# Fitting a nanobody to a YlbF/YmcA protein

The surface this nanobody covers is part helix and part loop, with hydrophobic side chains scattered among charged and polar ones. It belongs to the YlbF/YmcA protein (control of competence regulator ComK) of Seinonella peptonophila.

Target sequence: MKSITLRITGDQERIAFQCLHLRKESLEVKLKEKSAAHQSMIRYEIKLINQLLIQLMGSEAQYDPMLL

Starting nanobody: EVQLLESGGGLVQAGDSLRLSCAASGRTDSVDTMGWFRQAPGKEREFVAAILLKFEVTYYADSVKGRFTISRDNAKNTVYLQMNSLKPEDTAIYYCAADDKYNIDTVREPGVWDYWGQGTQVTVSS

Here is the predicted structure of the unmutated complex.
């Protein structure tokens, strides 16, 4: 596991969150259209994005543990 | 301890637009998420749209994507629902909701929301 520390502004934090969210939404659309093999890879990327979003939300995050 | 007041409902014709407003008051510094649900006669309350306030990230029910837009006032704890190209099936009582957490994939569930307005009627006639 790699640990990276970033010093970012509030606007940078918001933009990073928005970019991850947009990527997740695009993947969710593709998930509805793809074969089982492609769906497995898409679900893995979505899980990684969820982990990043939860870290950005911090203590205010509420989520279904099944998303990880 | 958060109060929500909806406004902007009314009777319109199919194809018209309406803008709903929801003003939050009280302990609004802890409100992280706001959204809209609706309930038609004989149906369960269903998700319409939500916004994560800090991140300005939006969610929409499939049935309203491209027609409805949720937004916030930059200076206030007020959210708006711009409803364009209204259809008779959009007829419902529209409820504002608020929560003090960021819900990733549970925003669509009514049970995760702690605060609710009393609702505003939207009626779309043909």
């Amino acid at each position: 596991m790699k640990s990276i520390t970033l010093r970012i502004t509030g606007d940078q934090e918001r933009i990073a969150f928005q970019c991850l969210h947009l990527r997740k939404e695009s993947l969710e659309v593709k998930l509805k259209e793809k074969s089982a093999a492609h769906q497995s890879m898409i679900r893995y990327e979505i899980k990684l994005i969820n982990q990043l979003l939860i870290q950005l939300m911090g203590s205010e995050a509420q989520y279904d543990p099944m998303l990880l | 301890e958060v109060q929500l007041l909806e406004s902007g409902g009314g009777l319109v014709q199919a194809g018209d637009s309406l803008r709903l407003s929801c003003a939050a008051s009280g302990r609004t510094d802890s409100v992280d998420t706001m959204g809209w649900f609706r309930q038609a006669p004989g149906k369960e309350r269903e998700f319409v749209a939500a916004i994560l306030l800090k991140f300005e990230v939006t969610y929409y029910a499939d049935s309203v994507k491209g027609r409805f837009t949720i937004s916030r006032d930059n200076a206030k704890n007020t959210v708006y629902l711009q409803m364009n190209s209204l259809k008779p099936e959009d007829t419902a009582i529209y409820y504002c909701a608020a929560d003090d957490k960021y819900n990733i994939d549970t925003v669509r569930e009514p049970g995760v929301w702690d605060y609710w307005g009393q609702g505003t009627q939207v009626t779309v006639s043909s």

Every structure and binding verdict here comes from computation, not measurement. Numbering runs sequentially along each chain, with no antibody scheme. Replacements are always in the binder, and each design is compared with the template, the best design so far.

## In and around CDR2 and CDR3

The starting nanobody cannot be placed reliably on the target, so its contacts are unknown. Are F55W and E56H in CDR2 a predicted gain, loss or wash? A loss. With a larger ring and one acid fewer, the placement remains uncertain, and no contacts explain the result.

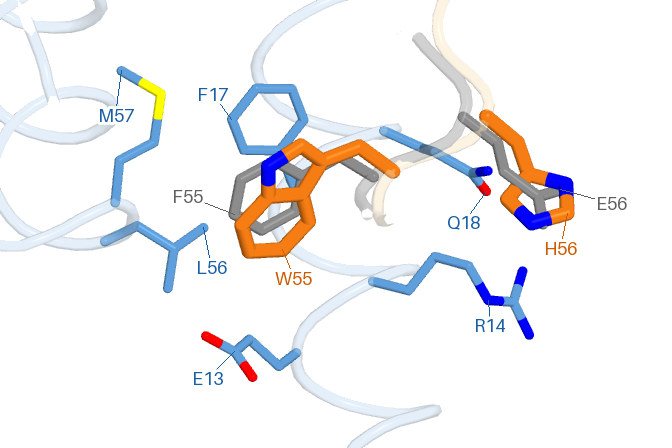
F55W and E56H near target E13, R14, F17 and Q18, with old side chains gray, new ones orange and target residues blue. Here and below, any dashes link polar atoms that lie close in one sampled model; only those that persist from model to model count as bonds in the text.

K101G removes a positive side chain from CDR3. Is it predicted to enhance affinity, reduce it or leave it alone? Reduce it. Glycine may loosen the loop, but without a dependable pose that is a guess.

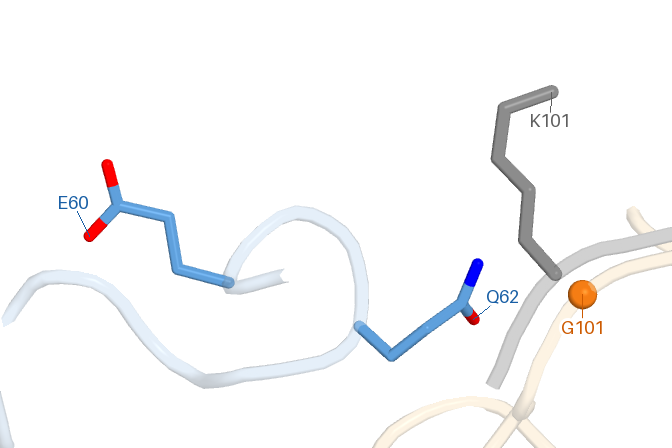
K101G near target E60 and Q62.

Is modelled binding gained or reduced when Y102R and I104R make hydrophobic CDR3 positions positive? Reduced. The pose is again too uncertain to show why.

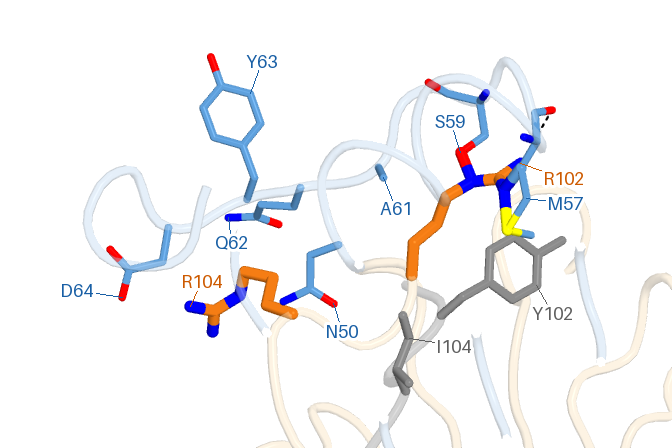
Y102R and I104R near target N50, M57 and Y63, with the old binder laid onto the new pose.

Would K54H and T58L in CDR2, with K101N, likely compromise the binder's hold? Yes, the prediction is a weaker hold. Positive charge is lost, but the unresolved pose points to no single replacement.

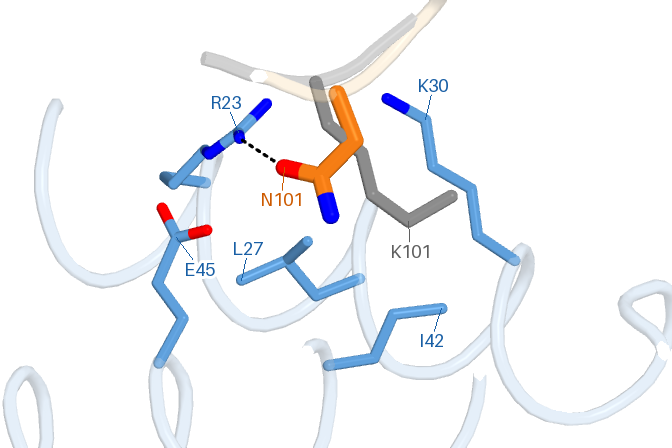
K101N near target R23, L27 and E45, with the old binder laid onto the new pose.

L52F adds a ring to CDR2, and N103P constrains the CDR3 backbone. Weaker or stronger? Predicted binding is weaker, still without trustworthy contacts to interpret.

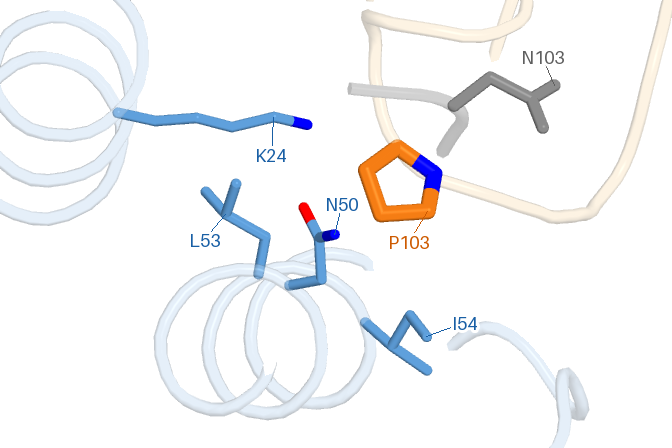
N103P near target K24, N50 and L53, with the old binder laid onto the new pose.

Are T58S, D99S and Y102I, each a smaller side chain, likely to harm binding? No, they are predicted to be neutral together. The pose stays unsettled, and they are not kept.

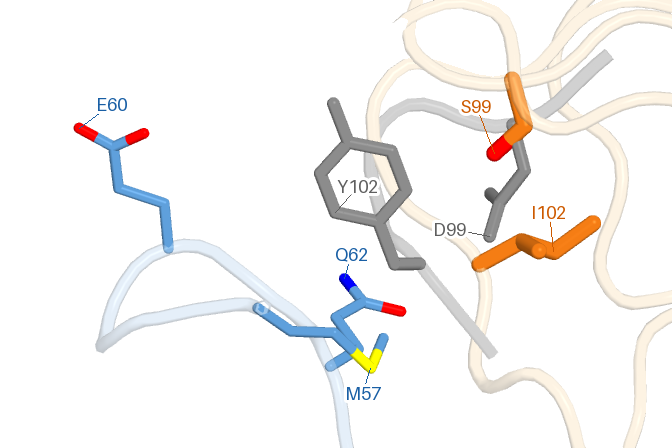
D99S and Y102I near target M57, E60 and Q62.

T58A and Y59E trim CDR2 and add an acid, while Y102W enlarges a CDR3 ring. Gain, loss or wash? A computed loss, with no reliable structure to explain it. The starting sequence remains the template.

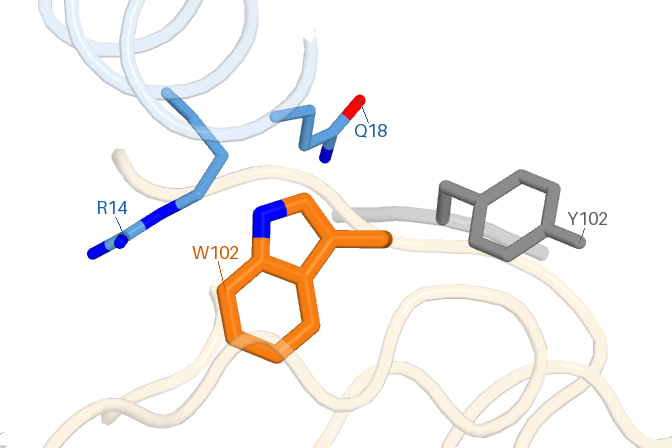
Y102W near target R14 and Q18, with the old binder laid onto the new pose.

## CDR1

D32K reverses the charge of a CDR1 residue with no known partner. Would you call it affinity-enhancing, reducing or neutral? Strongly enhancing, in the prediction. The nanobody now takes a credible pose, with its K32 against target E60. The aspartate plausibly repelled that glutamate, whereas lysine complements it. This design becomes the template.

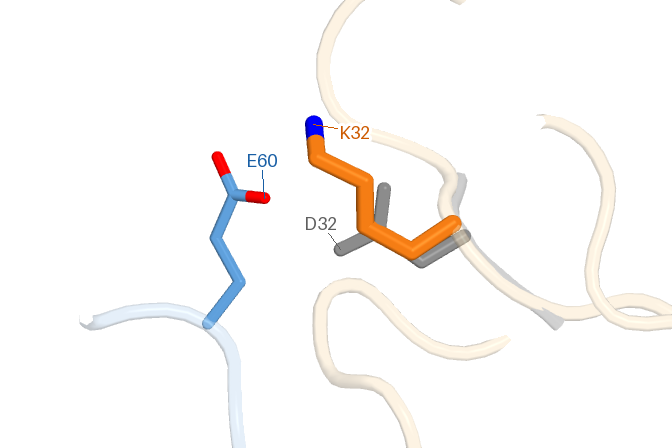
D32K beside target E60.

## CDR2 and CDR3 along the target's helices and loop

Binder I104 rests against target N50, L53, M57 and Y63, and its backbone hydrogen-bonds to that of Q62. Is binding gained or reduced with I104T? Neither; the prediction is about the same. The smaller, more polar threonine retains only M57, and binder N103 leaves target Q62. The contacts do not explain this tolerance. The template keeps isoleucine.

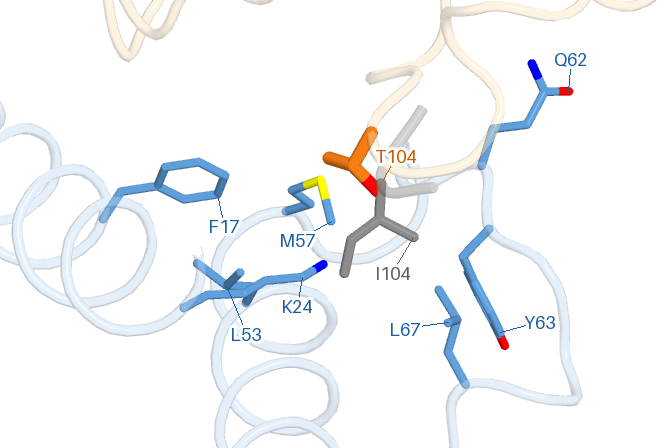
I104T among target L53, M57, Q62 and Y63.

Binder K101 hydrogen-bonds to the target's S59 backbone and lies along E60 and Q62, while binder D105 touches target L67. Would K101G with D105Q compromise the hold? Yes, it is predicted to loosen. Q105 reaches target Y63, D64 and L67 and bonds to the D64 backbone, but G101 only grazes E60 and Q62. Binder I104 also loses target N50, Y63 and its Q62 bond. Removing a lysine beside an acidic residue may be the cost, though neither replacement is isolated.

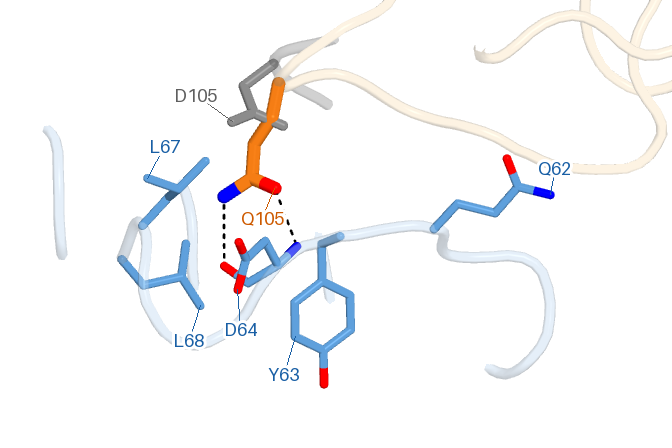
D105Q near target Y63, D64 and L67.

Binder F55 lies against target E13, F17 and M57, with its backbone bonded to Q18, and binder D105 still touches L67. Weaker or stronger with F55G and D105N? Weaker, as modelled. G55 keeps only the Q18 bond, while N105 meets target Y63 and bonds to the D64 backbone. Binder L52 and K54 pick up helix contacts, but binder E56 loses target R14, and I104 loses target M57 and Y63. The neighbours probably cannot replace a ring covering that hydrophobic patch, although N105 may share the blame.

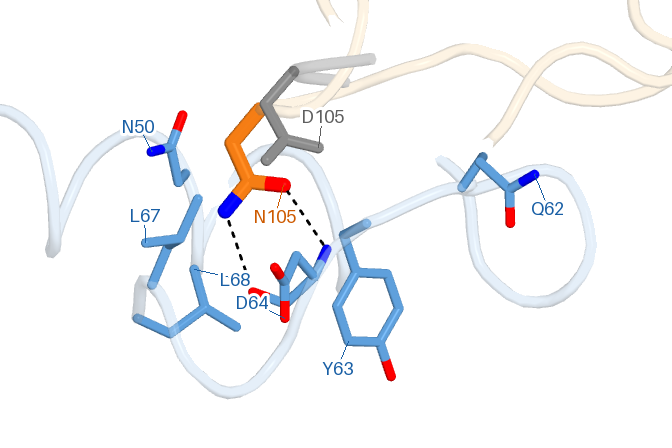
D105N near target Q62, Y63 and D64.

Binder V112 only brushes target Q62. Is V112A likely to be harmful? No, it is expected to be neutral. Alanine brushes Q62 too, suggesting that valine's extra bulk does little here. The template is unchanged.

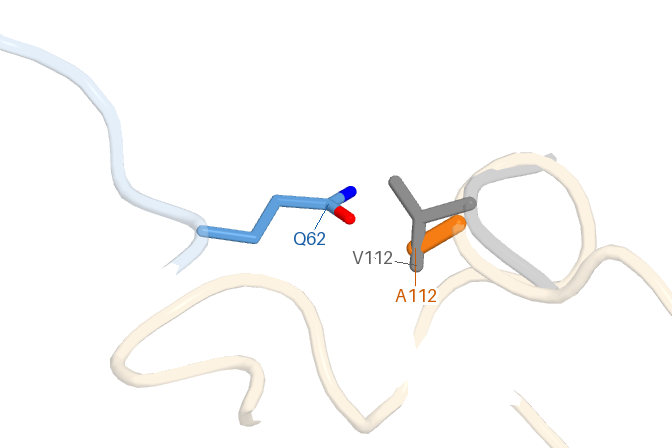
V112A beside target Q62.

D105Y puts an aromatic ring in place of the acid touching target L67. Gain, loss or wash? A predicted loss. Tyrosine lies against target N50, I54 and D64, and binder K101 gains target A61, while binder I104 loses Y63 and its Q62 backbone bond. The ring may crowd its neighbour's site. However, I104T sheds those same contacts harmlessly, so they are not a full explanation.

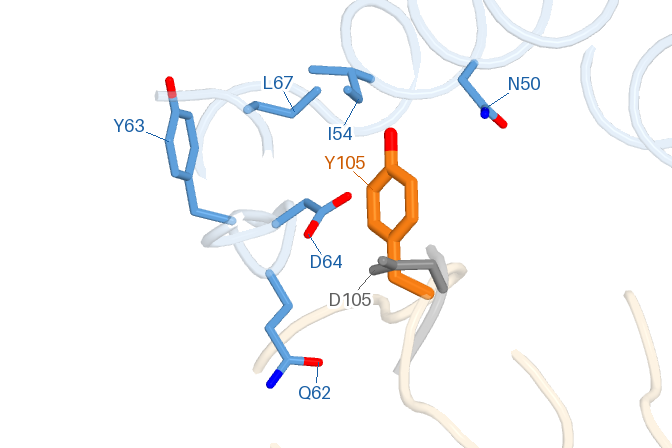
D105Y among target N50, I54 and D64.

Binder Y102 leans on target M57 and E60 and pairs its backbone with those of E60 and Q62. Nearby, binder I104 sits among target N50, L53, M57 and Y63. Do Y102E and I104W enhance affinity, reduce it or neither? They reduce predicted affinity sharply, and the binder no longer has a reliable placement. A new acid beside target E60 is a plausible cause, perhaps compounded by tryptophan's bulk.

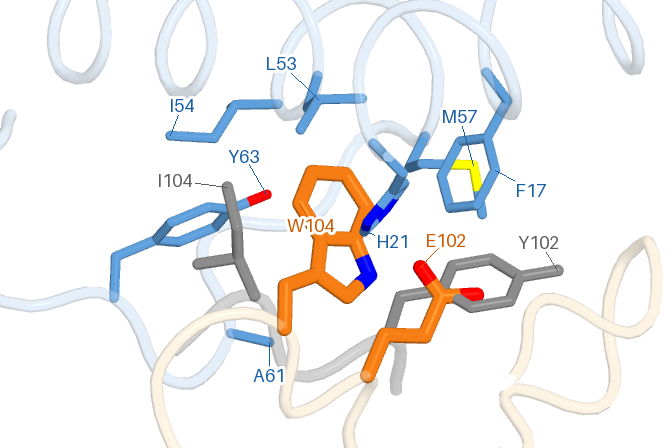
Y102E and I104W near target L53, I54, M57 and Y63.

Starting from those same contacts, is binding gained or reduced with Y102N and I104W? Reduced, in the prediction, though a pose survives. W104 spreads across target N50, L53, I54, M57, Y63 and L67 and bonds to the Q62 backbone. N102 keeps M57 but loses the backbone pairing, and binder K101 and N103 slip off target E60 and Q62, respectively. Broader contact evidently does not guarantee a better design. Since only position 102 differs from the previous design, a neutral amide appears less damaging there than an acid.

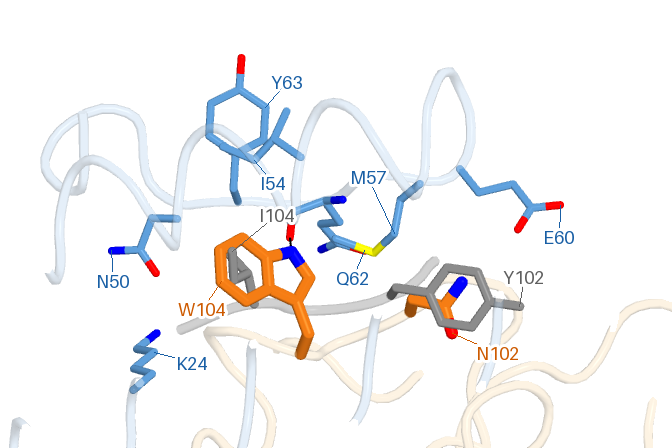
Y102N and I104W near target I54, M57, E60 and Q62.

Binder K101 engages target S59, E60 and Q62, binder D105 touches L67, and binder T106 has no consistent partner. Would K101G, D105Q and T106G compromise the hold? Yes, the predicted loss is large, and the pose becomes unreliable. Only T106G distinguishes this from the earlier K101G and D105Q design, so another glycine may leave CDR3 too flexible to keep its shape.

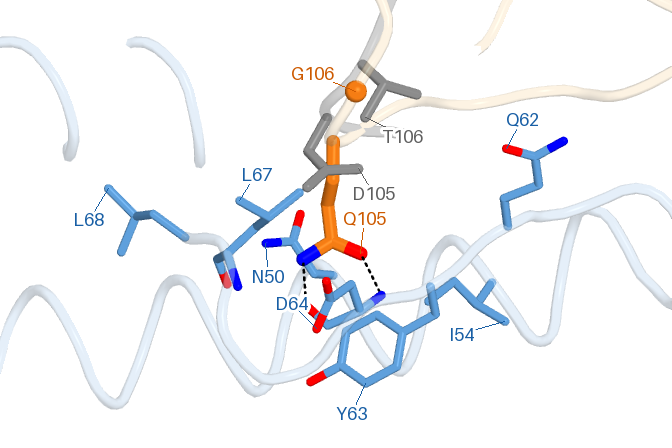
D105Q and T106G near target Y63, D64 and L67.

Binder L52 touches target F17, binder K54 forms a salt bridge with E13, and binder D99 skims Q62. Weaker or stronger with L52Y, K54N and D99N? Stronger, as computed, and all three enter the template. Y52 spans target F17 and H21, N99 hydrogen-bonds to target Q62, and N54 gives up the salt bridge, just grazing target R14.

Elsewhere, binder F55 gains target R14 as binder E56 loses it, and K101 gains target A61. The I104 backbone bonds to target K24, while its contacts with M57 and Y63 lapse. Wider aromatic packing and the new hydrogen bonds may outweigh the lost charge pair, but no replacement can be credited alone.

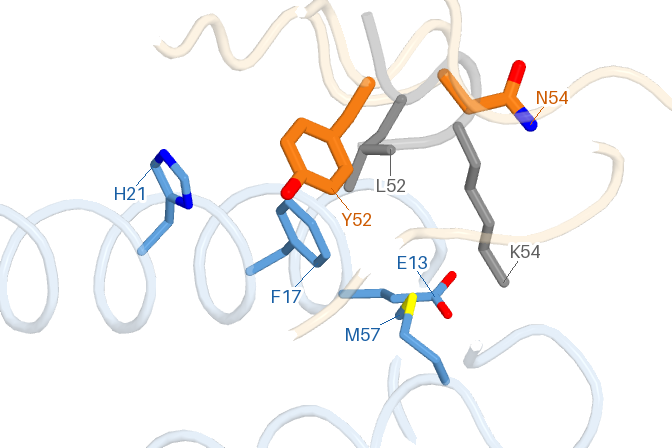
L52Y and K54N near target E13, F17 and H21.

In this template, binder D105 touches target Y63 and bonds to the D64 backbone, while binder E109 has no lasting contact. Are D105Q and E109L likely to be harmful? No, they are predicted to help, and both are kept. Q105 preserves those contacts and also rests against D64; L109 still lacks a steady partner. Binder Y59 gains a hydrogen bond to target H21, and I104 settles against target Q62 and Y63, although binder K32, T106 and V112 lose some packing. Removing negative charge near an acidic target loop may be the benefit, but the replacements cannot be separated.

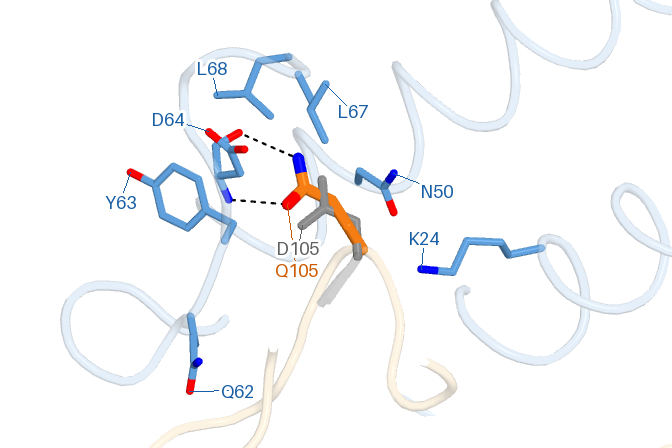
D105Q near target Q62, Y63, D64 and L67.

## The whole interface

The best design carries D32K, L52Y, K54N, D99N, D105Q and E109L. Its predicted binding is far better than the start's, with moderate confidence in the modelled interface.

Final nanobody: EVQLLESGGGLVQAGDSLRLSCAASGRTDSVKTMGWFRQAPGKEREFVAAIYLNFEVTYYADSVKGRFTISRDNAKNTVYLQMNSLKPEDTAIYYCAANDKYNIQTVRLPGVWDYWGQGTQVTVSS

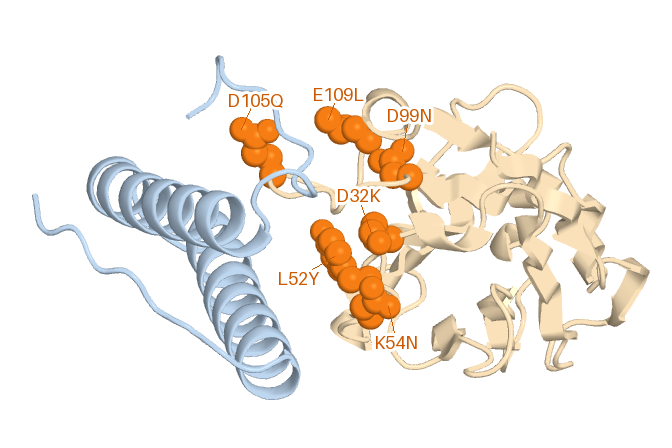
The final complex, with the target pale blue, the binder pale orange and side chains that differ from the start as orange spheres.

Along the target's loop, the predictions favor lysine at binder position 32, which ends in a salt bridge with target E60 and is the only improvement traced to a single replacement. Binder K101 and Y102 lie along the same loop, with Y102 and I104 pairing backbone to backbone with it. Neutral amides at binder positions 99 and 105 suit target Q62 and D64, though they help only in combinations, and other designs with an amide at 105 fare worse. Position 104 accepts isoleucine or threonine, and 112 valine or alanine.

On the helix bearing target F17 and H21, the favored design places aromatic Y52, F55 and Y59, along with V57. Its framework residues D62 and K65 add salt bridges to the target's K32 and E25, respectively.

The predictions argue against acids facing target E60 and a bulky ring at binder position 105. With less certainty, since these come in combinations, they also disfavor tryptophan at 104 and glycine at 55, 101 or 106.